The target is human carboxypeptidase Z (CPZ), represented here by part of its sequence. The site combines a largely hydrophobic helical surface with a neighboring loop, and the binder is a nanobody (VHH).

Target sequence: NPAGECHRPPAADSATCVDLQLRTCSDAAYNHTTFPNLLQHRSWEVVEASSEYILLSVLHQLLEGQCNPDLRLLGCAVLAPRCEGGWVRRPCRHICEGLREVCQPAFDAIDMAWPYFLDCHRYFTREDEGCYDP

Starting nanobody: QVQLQESGGGLVQPGGSLRLSCAASGFTFDSYGMSWVRQAPGEGREWVSSIFPSGGGTWYADSVKGRFTIARDNVKNTLYLLMDSLKSDDTAVYYCAKPYSGKWWFPMDYWGQGTQVTVSS

Modelled complex:
């Protein structure tokens, strides 16, 4: 339809939505997620045993309270991505990039690299692709 | 092959002390950050403490700050956790953990078999 119906489809994959069951992510703005998640974990048991989830659960302690809860919720969008109406919604890249900029000094203070599972280009999509703000 | 063997656990009274050791082999020990993680029965894994390859940077969970000390001996290839003022909540199997590659102690890819710490009167 070239006649000016400019609709950008959401950045989503077809999926079966299940209840979000991570305590660390209980305050997320959505209640449903899917497996596999963006890191290819296949179950809550696998997620809760993963290094990624363990780090995410303690980031606020490592950073002495800085960046909480925004950084934690960003990680929740990777480990428990929003699933809505049978479709996975990807979190917005600009939110990740903004948080990285603001939070980088706290990471530098403890000589900690930005976590690989929060790579803004790998796991987060552009705003014009229908992403959501975590 | 990477091998991590924890020891030093046991039964101790509240307020007591223990020193855990983790003997490491099969890799260049002083090139890797290391961690202690614990797991109580019926619960998930809980990060306890981590240390940089040089021993110059250490981190502690809030639940253990001021009571536990992580240390390493890069000559003996051994990681330690000195636990003081132990509480019943510290009862768990304690594991040492190593990343697959890199100097940062995260992610925690290799784990030992664990040593049981029981704090009970």
């Amino acid at each position: 339809n070239p006649a000016g119906e400019c609709h950008r489809p959401p950045a989503a994959d077809s999926a079966t939505c299940v209840d979000l069951q991570l305590r660390t992510c209980s305050d997320a703005a959505y209640n449903h997620t899917t497996f596999p998640n963006l890191l290819q974990h296949r179950s809550w048991e696998v997620v809760e045993a993963s290094s990624e989830y363990i780090l995410l659960s303690v980031l606020h302690q490592l950073l002495e309270g800085q960046c909480n809860p925004d950084l934690r919720l960003l990680g929740c969008a990777v480990l428990a991505p929003r699933c809505e109406g049978g479709w996975v919604r990807r979190p917005c890249r600009h939110i990740c990039e903004g948080l990285r900029e603001v939070c980088q000094p706290a990471f530098d203070a403890i000589d900690m690299a930005w976590p690989y599972f929060l790579d803004c280009h790998r796991y987060f999509t552009r705003e014009d692709e229908g992403c959501y703000d975590p | 092959q990477v091998q991590l063997q924890e020891s030093g656990g046991g039964l101790v009274q509240p307020g007591g002390s223990l020193r855990l050791s983790c003997a490491a082999s099969g890799f260049t020990f002083d090139s890797y950050g290391m961690s202690w993680v614990r797991q109580a029965p019926g619960e998930g894994r809980e990060w306890v403490s981590s240390i940089f390859p040089s021993g110059g940077g250490t981190w502690y969970a809030d639940s253990v700050k001021g009571r536990f000390t992580i240390a390493r001996d890069n000559v003996k290839n051994t990681l330690y956790l000195l636990m003081d003022s132990l509480k019943s909540d510290d009862t768990a199997v304690y594991y040492c953990a190593k990343p697959y590659s890199g100097k940062w102690w995260f992610p925690m890819d290799y784990w030992g078999q664990g040593t049981q710490v029981t704090v009970s009167s």

Numbering runs sequentially along each chain, without an antibody scheme. The target's helices present I54, L55, V58, L62 and I110, while its loop carries the acidic D111 alongside M112, A113, Y116 and F117. All structures here are computed, and every verdict on binding is a prediction from a modeled interface rather than a measurement. Each design is made from, and ranked against, the best so far, called the current lead.

## Design 1: W104R and M108Q

Both mutations lie in CDR3, where W104 rests on target M112, and M108 contacts target S51 and I54, with a backbone hydrogen bond to S51. There is reason to expect that the pair weakens binding.

No reliable pose emerges. Replacing hydrophobic side chains with polar ones may be costly, but neither mutation can be blamed alone. The starting nanobody remains the current lead.

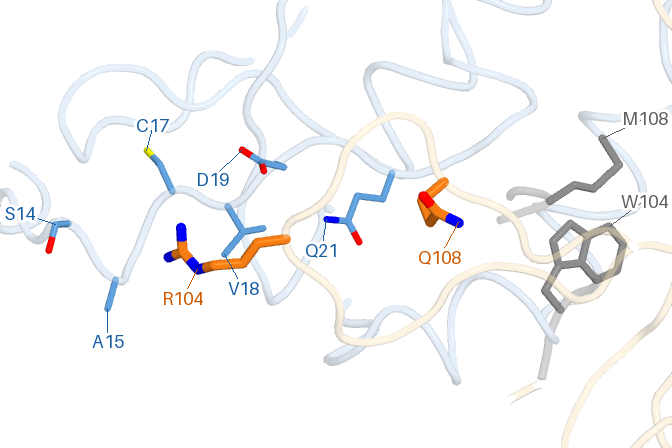
W104R and M108Q near target S14, C17 and D19, with the old binder overlaid on the new pose, old side chains gray, new ones orange and target residues blue. Here and below, any dashes link polar atoms that lie close in one sampled model; a bond that most other predictions lack is treated as absent in the text.

## Design 2: F52L and P107E

F52 in CDR2 grazes target I110, and P107 in CDR3 lies against target Y116. In silico, this variant's affinity declines relative to the current lead.

Its placement is uncertain. A charged glutamate may suit the tyrosine ring less well than proline does, though F52L could also contribute. Neither is kept.

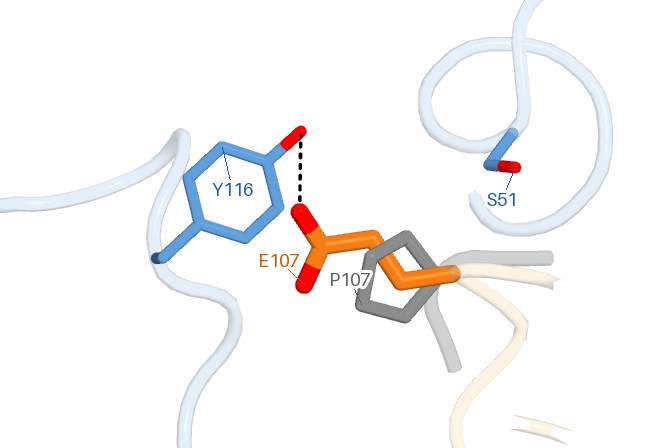
P107E beside target S51 and Y116.

## Design 3: F52N and W104Y

These mutations replace the ring that brushes target I110 and the one resting on target M112. With both in place, the target is predicted to be engaged better, and this design becomes the current lead.

Y104 spans target D111, M112 and A113, while N52 lightly touches D111. Nearby, binder W105 gains a hydrogen bond to the target's I110 backbone, and binder W59 and F106 reach target D111 and M112, respectively. The smaller residues may let the CDRs settle against the loop, but their effects cannot be separated.

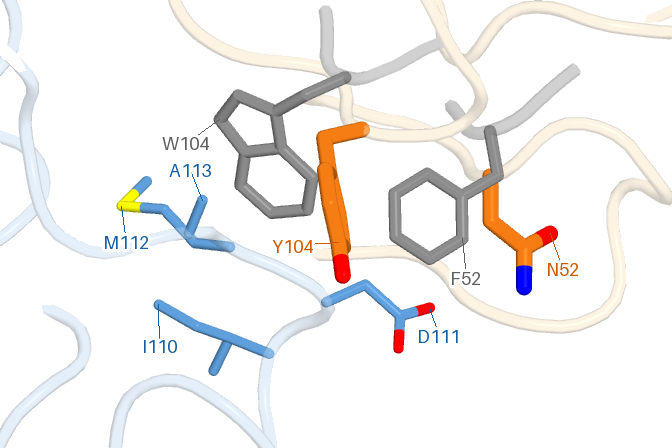
W104Y and F52N with target I110, D111, M112 and A113.

## Design 4: Y104H

Y104 lies along the target loop from D111 to A113. Histidine here is expected to make binding slightly weaker.

H104 keeps those contacts and hydrogen-bonds to the D111 backbone, while binder V37 loses target I54. Extra hydrogen bonds need not help, perhaps because polar groups must shed water to form them. Tyrosine stays.

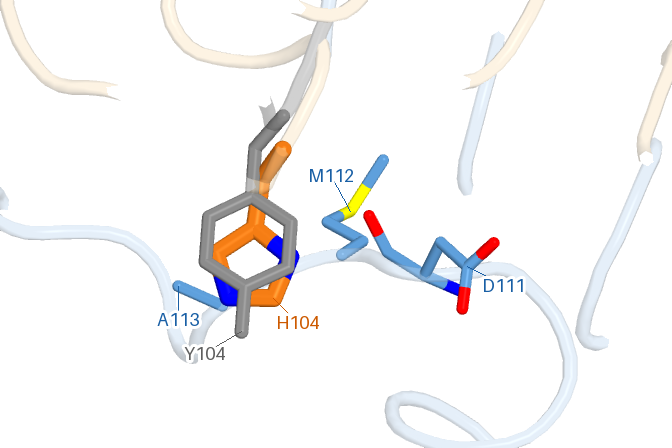
Y104H alongside target D111, M112 and A113.

## Design 5: M108W

M108 touches target I54 and makes a backbone hydrogen bond to target S51. The variant's computed affinity improves over the current lead, so M108W is carried forward.

W108 still touches I54, without the hydrogen bond. Binder D62 gains packing against target Q61, while binder R45 loses contacts with target E48 and A49. A broad indole may cover the hydrophobic I54 better, although these mixed changes do not settle the reason.

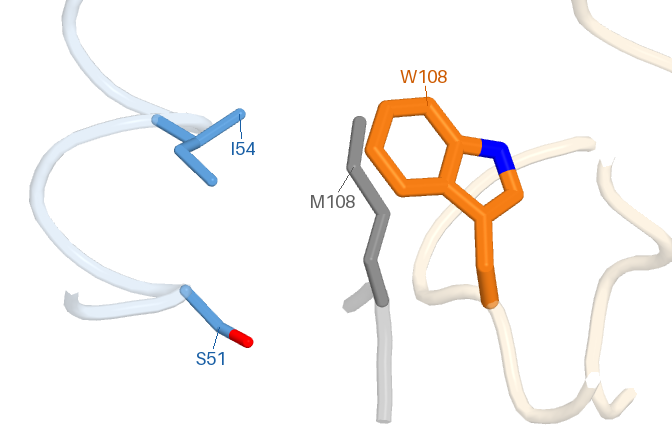
M108W with target S51 and I54.

## Design 6: Y104I

A branched aliphatic side chain replaces the ring lying on target D111, M112 and A113. With Y104I in place, modeled engagement is about as good as the current lead's.

I104 has no stable target contact, but binder W105 and W108 pick up target L55 as binder F106 loses it. Such repacking may compensate, suggesting that the contacts at 104 are dispensable. The current lead keeps Y104.

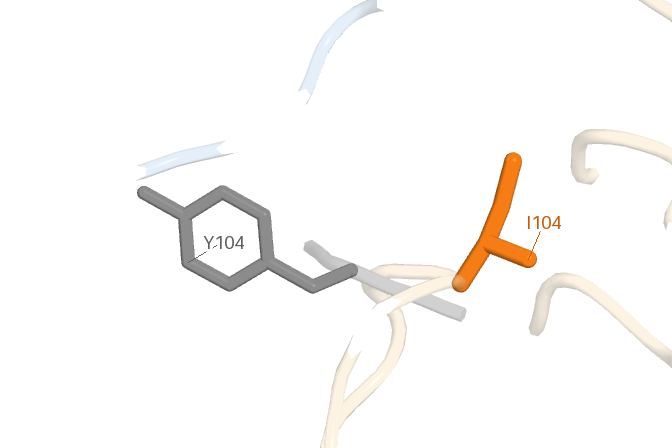
Y104I, with the old binder overlaid on the new pose and no target residue close enough to draw.

## Design 7: G57H

G57 in CDR2 makes no lasting contact with the target. There is reason to expect that G57H makes binding far weaker.

Histidine finds no steady partner either, while binder W59 loses target L62 and D111, and binder W105 loses target V58. The ring plausibly disturbs its neighbors and offers nothing in return. It is not retained.

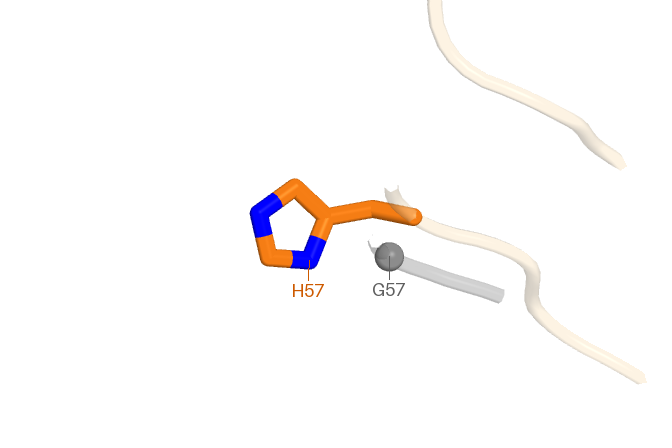
G57H, with no target residue near enough to show.

## Design 8: W105K

W105 in CDR3 contacts target V58, L62 and M112 and hydrogen-bonds to the target's I110 backbone. In silico, affinity falls far below that of the current lead.

The model gives no dependable pose. Lysine probably cannot replace an indole that supplies both a wide nonpolar face and a fixed hydrogen-bond donor. W105 stays.

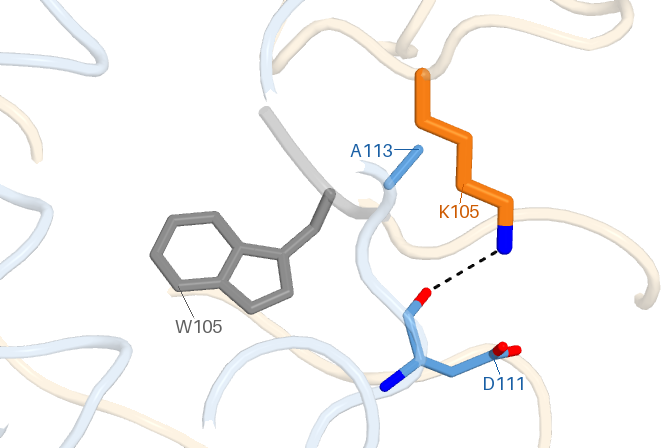
W105K near target D111 and A113, with the old binder overlaid on the new pose.

## Design 9: W59A

W59 in CDR2 lies against target L62, I110 and D111. With alanine in its place, the prediction is that the target is probably engaged less well.

The pose shifts: A59 meets target V58 and Q61, and binder D62 loses its hold on Q61. The large ring may help set the nanobody's orientation, and it is retained.

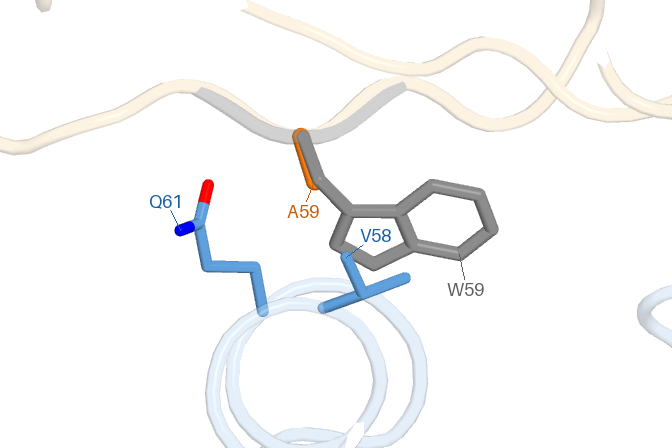
W59A near target V58 and Q61, with the old binder overlaid on the new pose.

## Design 10: G57R

Binder G57, still without a steady target partner, becomes arginine. This mutation is expected to strengthen binding, and the design becomes the current lead.

R57 forms a salt bridge with target D111 and a hydrogen bond to the target's A109 backbone. Binder F106 also gains target F117. As with histidine, some packing on target L62 and V58 is lost, but arginine's reach and positive charge apparently more than repay that cost.

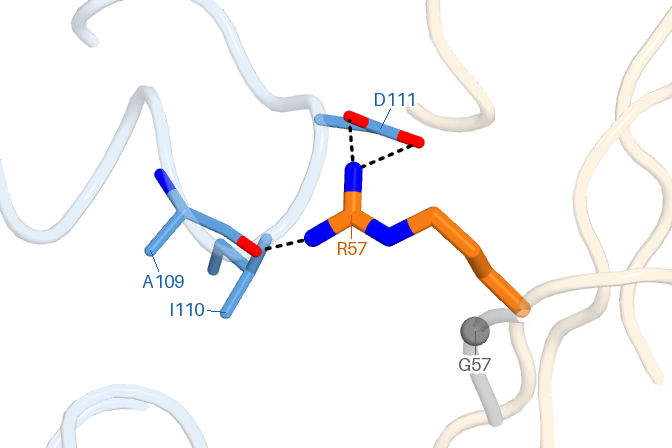
G57R with target A109, I110 and D111.

## Design 11: W105F and F106W

W105 touches target L62 and M112 and bonds to the I110 backbone. Its CDR3 neighbor F106 sits among target S51, L55, M112, Y116 and F117. Computed affinity declines when the two rings are exchanged.

F105 preserves the packing but lacks the hydrogen bond. W106 bonds to the target's S51 backbone and trades target M112 for P115. Either the missing donor or the larger ring could be responsible, and neither mutation is kept.

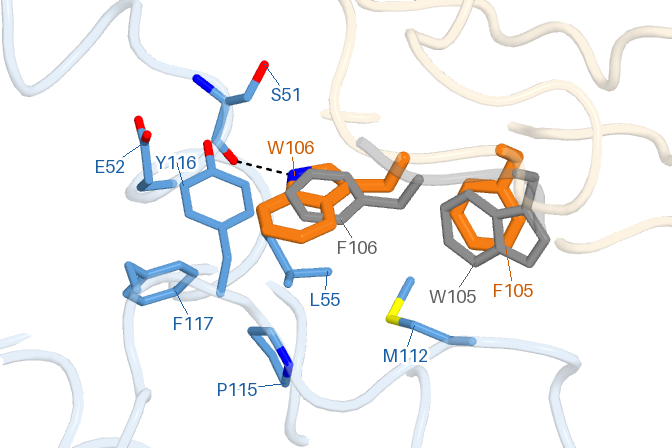
W105F and F106W with target S51, L55, M112, P115, Y116 and F117.

## Design 12: W105L and W108S

W105 links target L62 with I110 and M112, while W108 covers target S51 and I54. With both replaced, predicted engagement is far worse than the current lead's.

No trustworthy pose is available. The loss of so much aromatic surface is a likely cause, though its division between the positions is unknown. Both tryptophans stay.

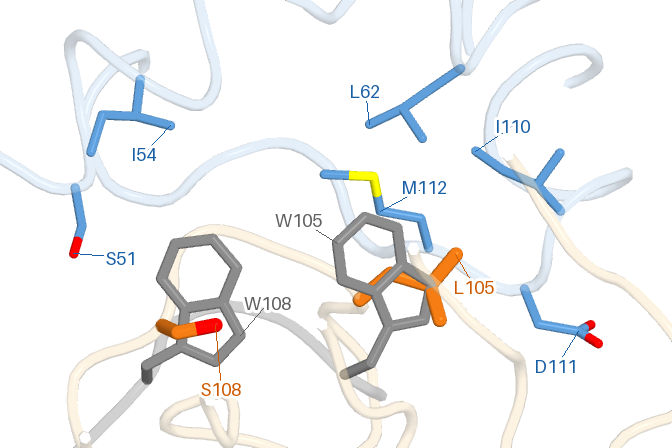
W105L and W108S near target S51, I54, L62, I110 and M112, with the old binder overlaid on the new pose.

## Design 13: F106L

F106 bridges the target's helical S51 and L55 and its loop residues M112, Y116 and F117. There is reason to expect that leucine makes binding much weaker.

L106 retains only target L55. The pose moves, and binder R57 loses its salt bridge to target D111, although binder K103 forms one instead. Leucine seems too small to span this hollow, so F106 remains.

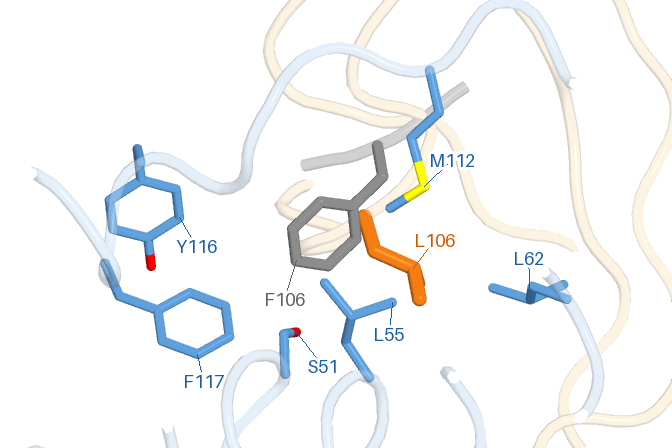
F106L with target S51, L55, L62, M112, Y116 and F117.

## Design 14: R57H and F106Y

R57 holds target D111 and the A109 backbone, and F106 fills the hollow between target L55 and the loop. In silico, this variant's affinity drops far below the current lead's.

H57 again lacks a stable contact. Y106 keeps target L55 and M112 and bonds to the A113 backbone, but loses S51, Y116 and F117. Both the missing salt bridge and the added hydroxyl may matter, and the pair is set aside.

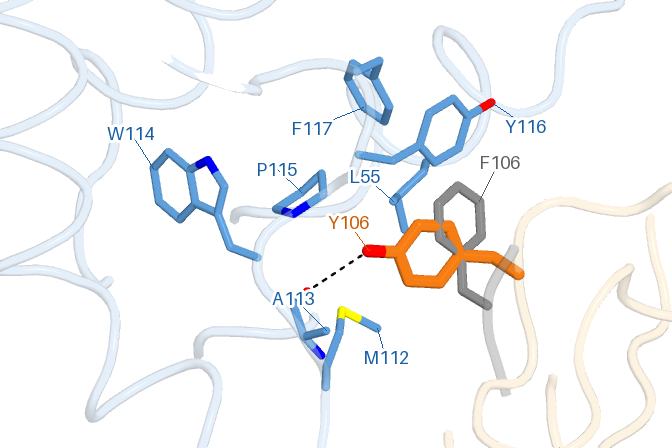
F106Y with target L55, M112, A113, Y116 and F117.

## What the target wants from a binder

The highest-ranked variant is design 10, carrying F52N, G57R, W104Y and M108W. It is predicted to bind far better than the start, with a confidently modeled interface.

Final sequence: QVQLQESGGGLVQPGGSLRLSCAASGFTFDSYGMSWVRQAPGEGREWVSSINPSGGRTWYADSVKGRFTIARDNVKNTLYLLMDSLKSDDTAVYYCAKPYSGKYWFPWDYWGQGTQVTVSS

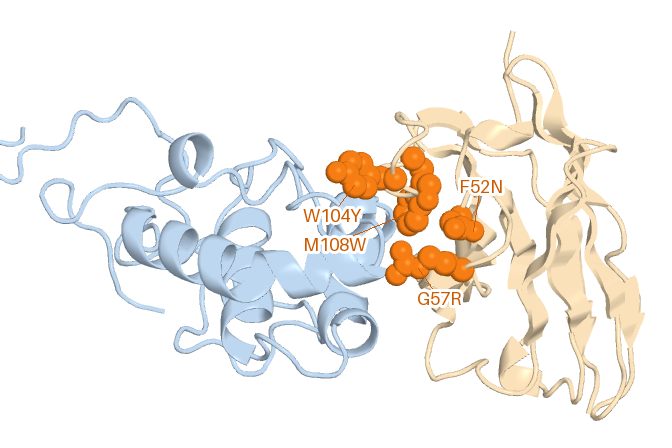
The whole final complex, with the target pale blue, the binder pale orange and side chains that differ from the start as orange spheres.

The predictions favor an aromatic CDR3 core: tryptophan at 105 to cover target L62 and M112 and bond to the I110 backbone, phenylalanine at 106 between helix and loop, and tryptophan at 108 over target I54. Binder P107 adds packing against target Y116. Position 104 is more tolerant, with tyrosine and isoleucine ranking alike.

In CDR2, they favor a long, positive side chain at 57 to reach target D111, and probably tryptophan at 59. Framework residues R45, W47 and D62 complete the modeled interface along the target's helical surface, though no mutation tests them.

The predictions argue against histidine at 57, lysine at 105 and leucine at 106, and more tentatively against polar replacements at 107 and 108, which appear only in paired mutations. They favor new polar contacts that leave the aromatic core in place.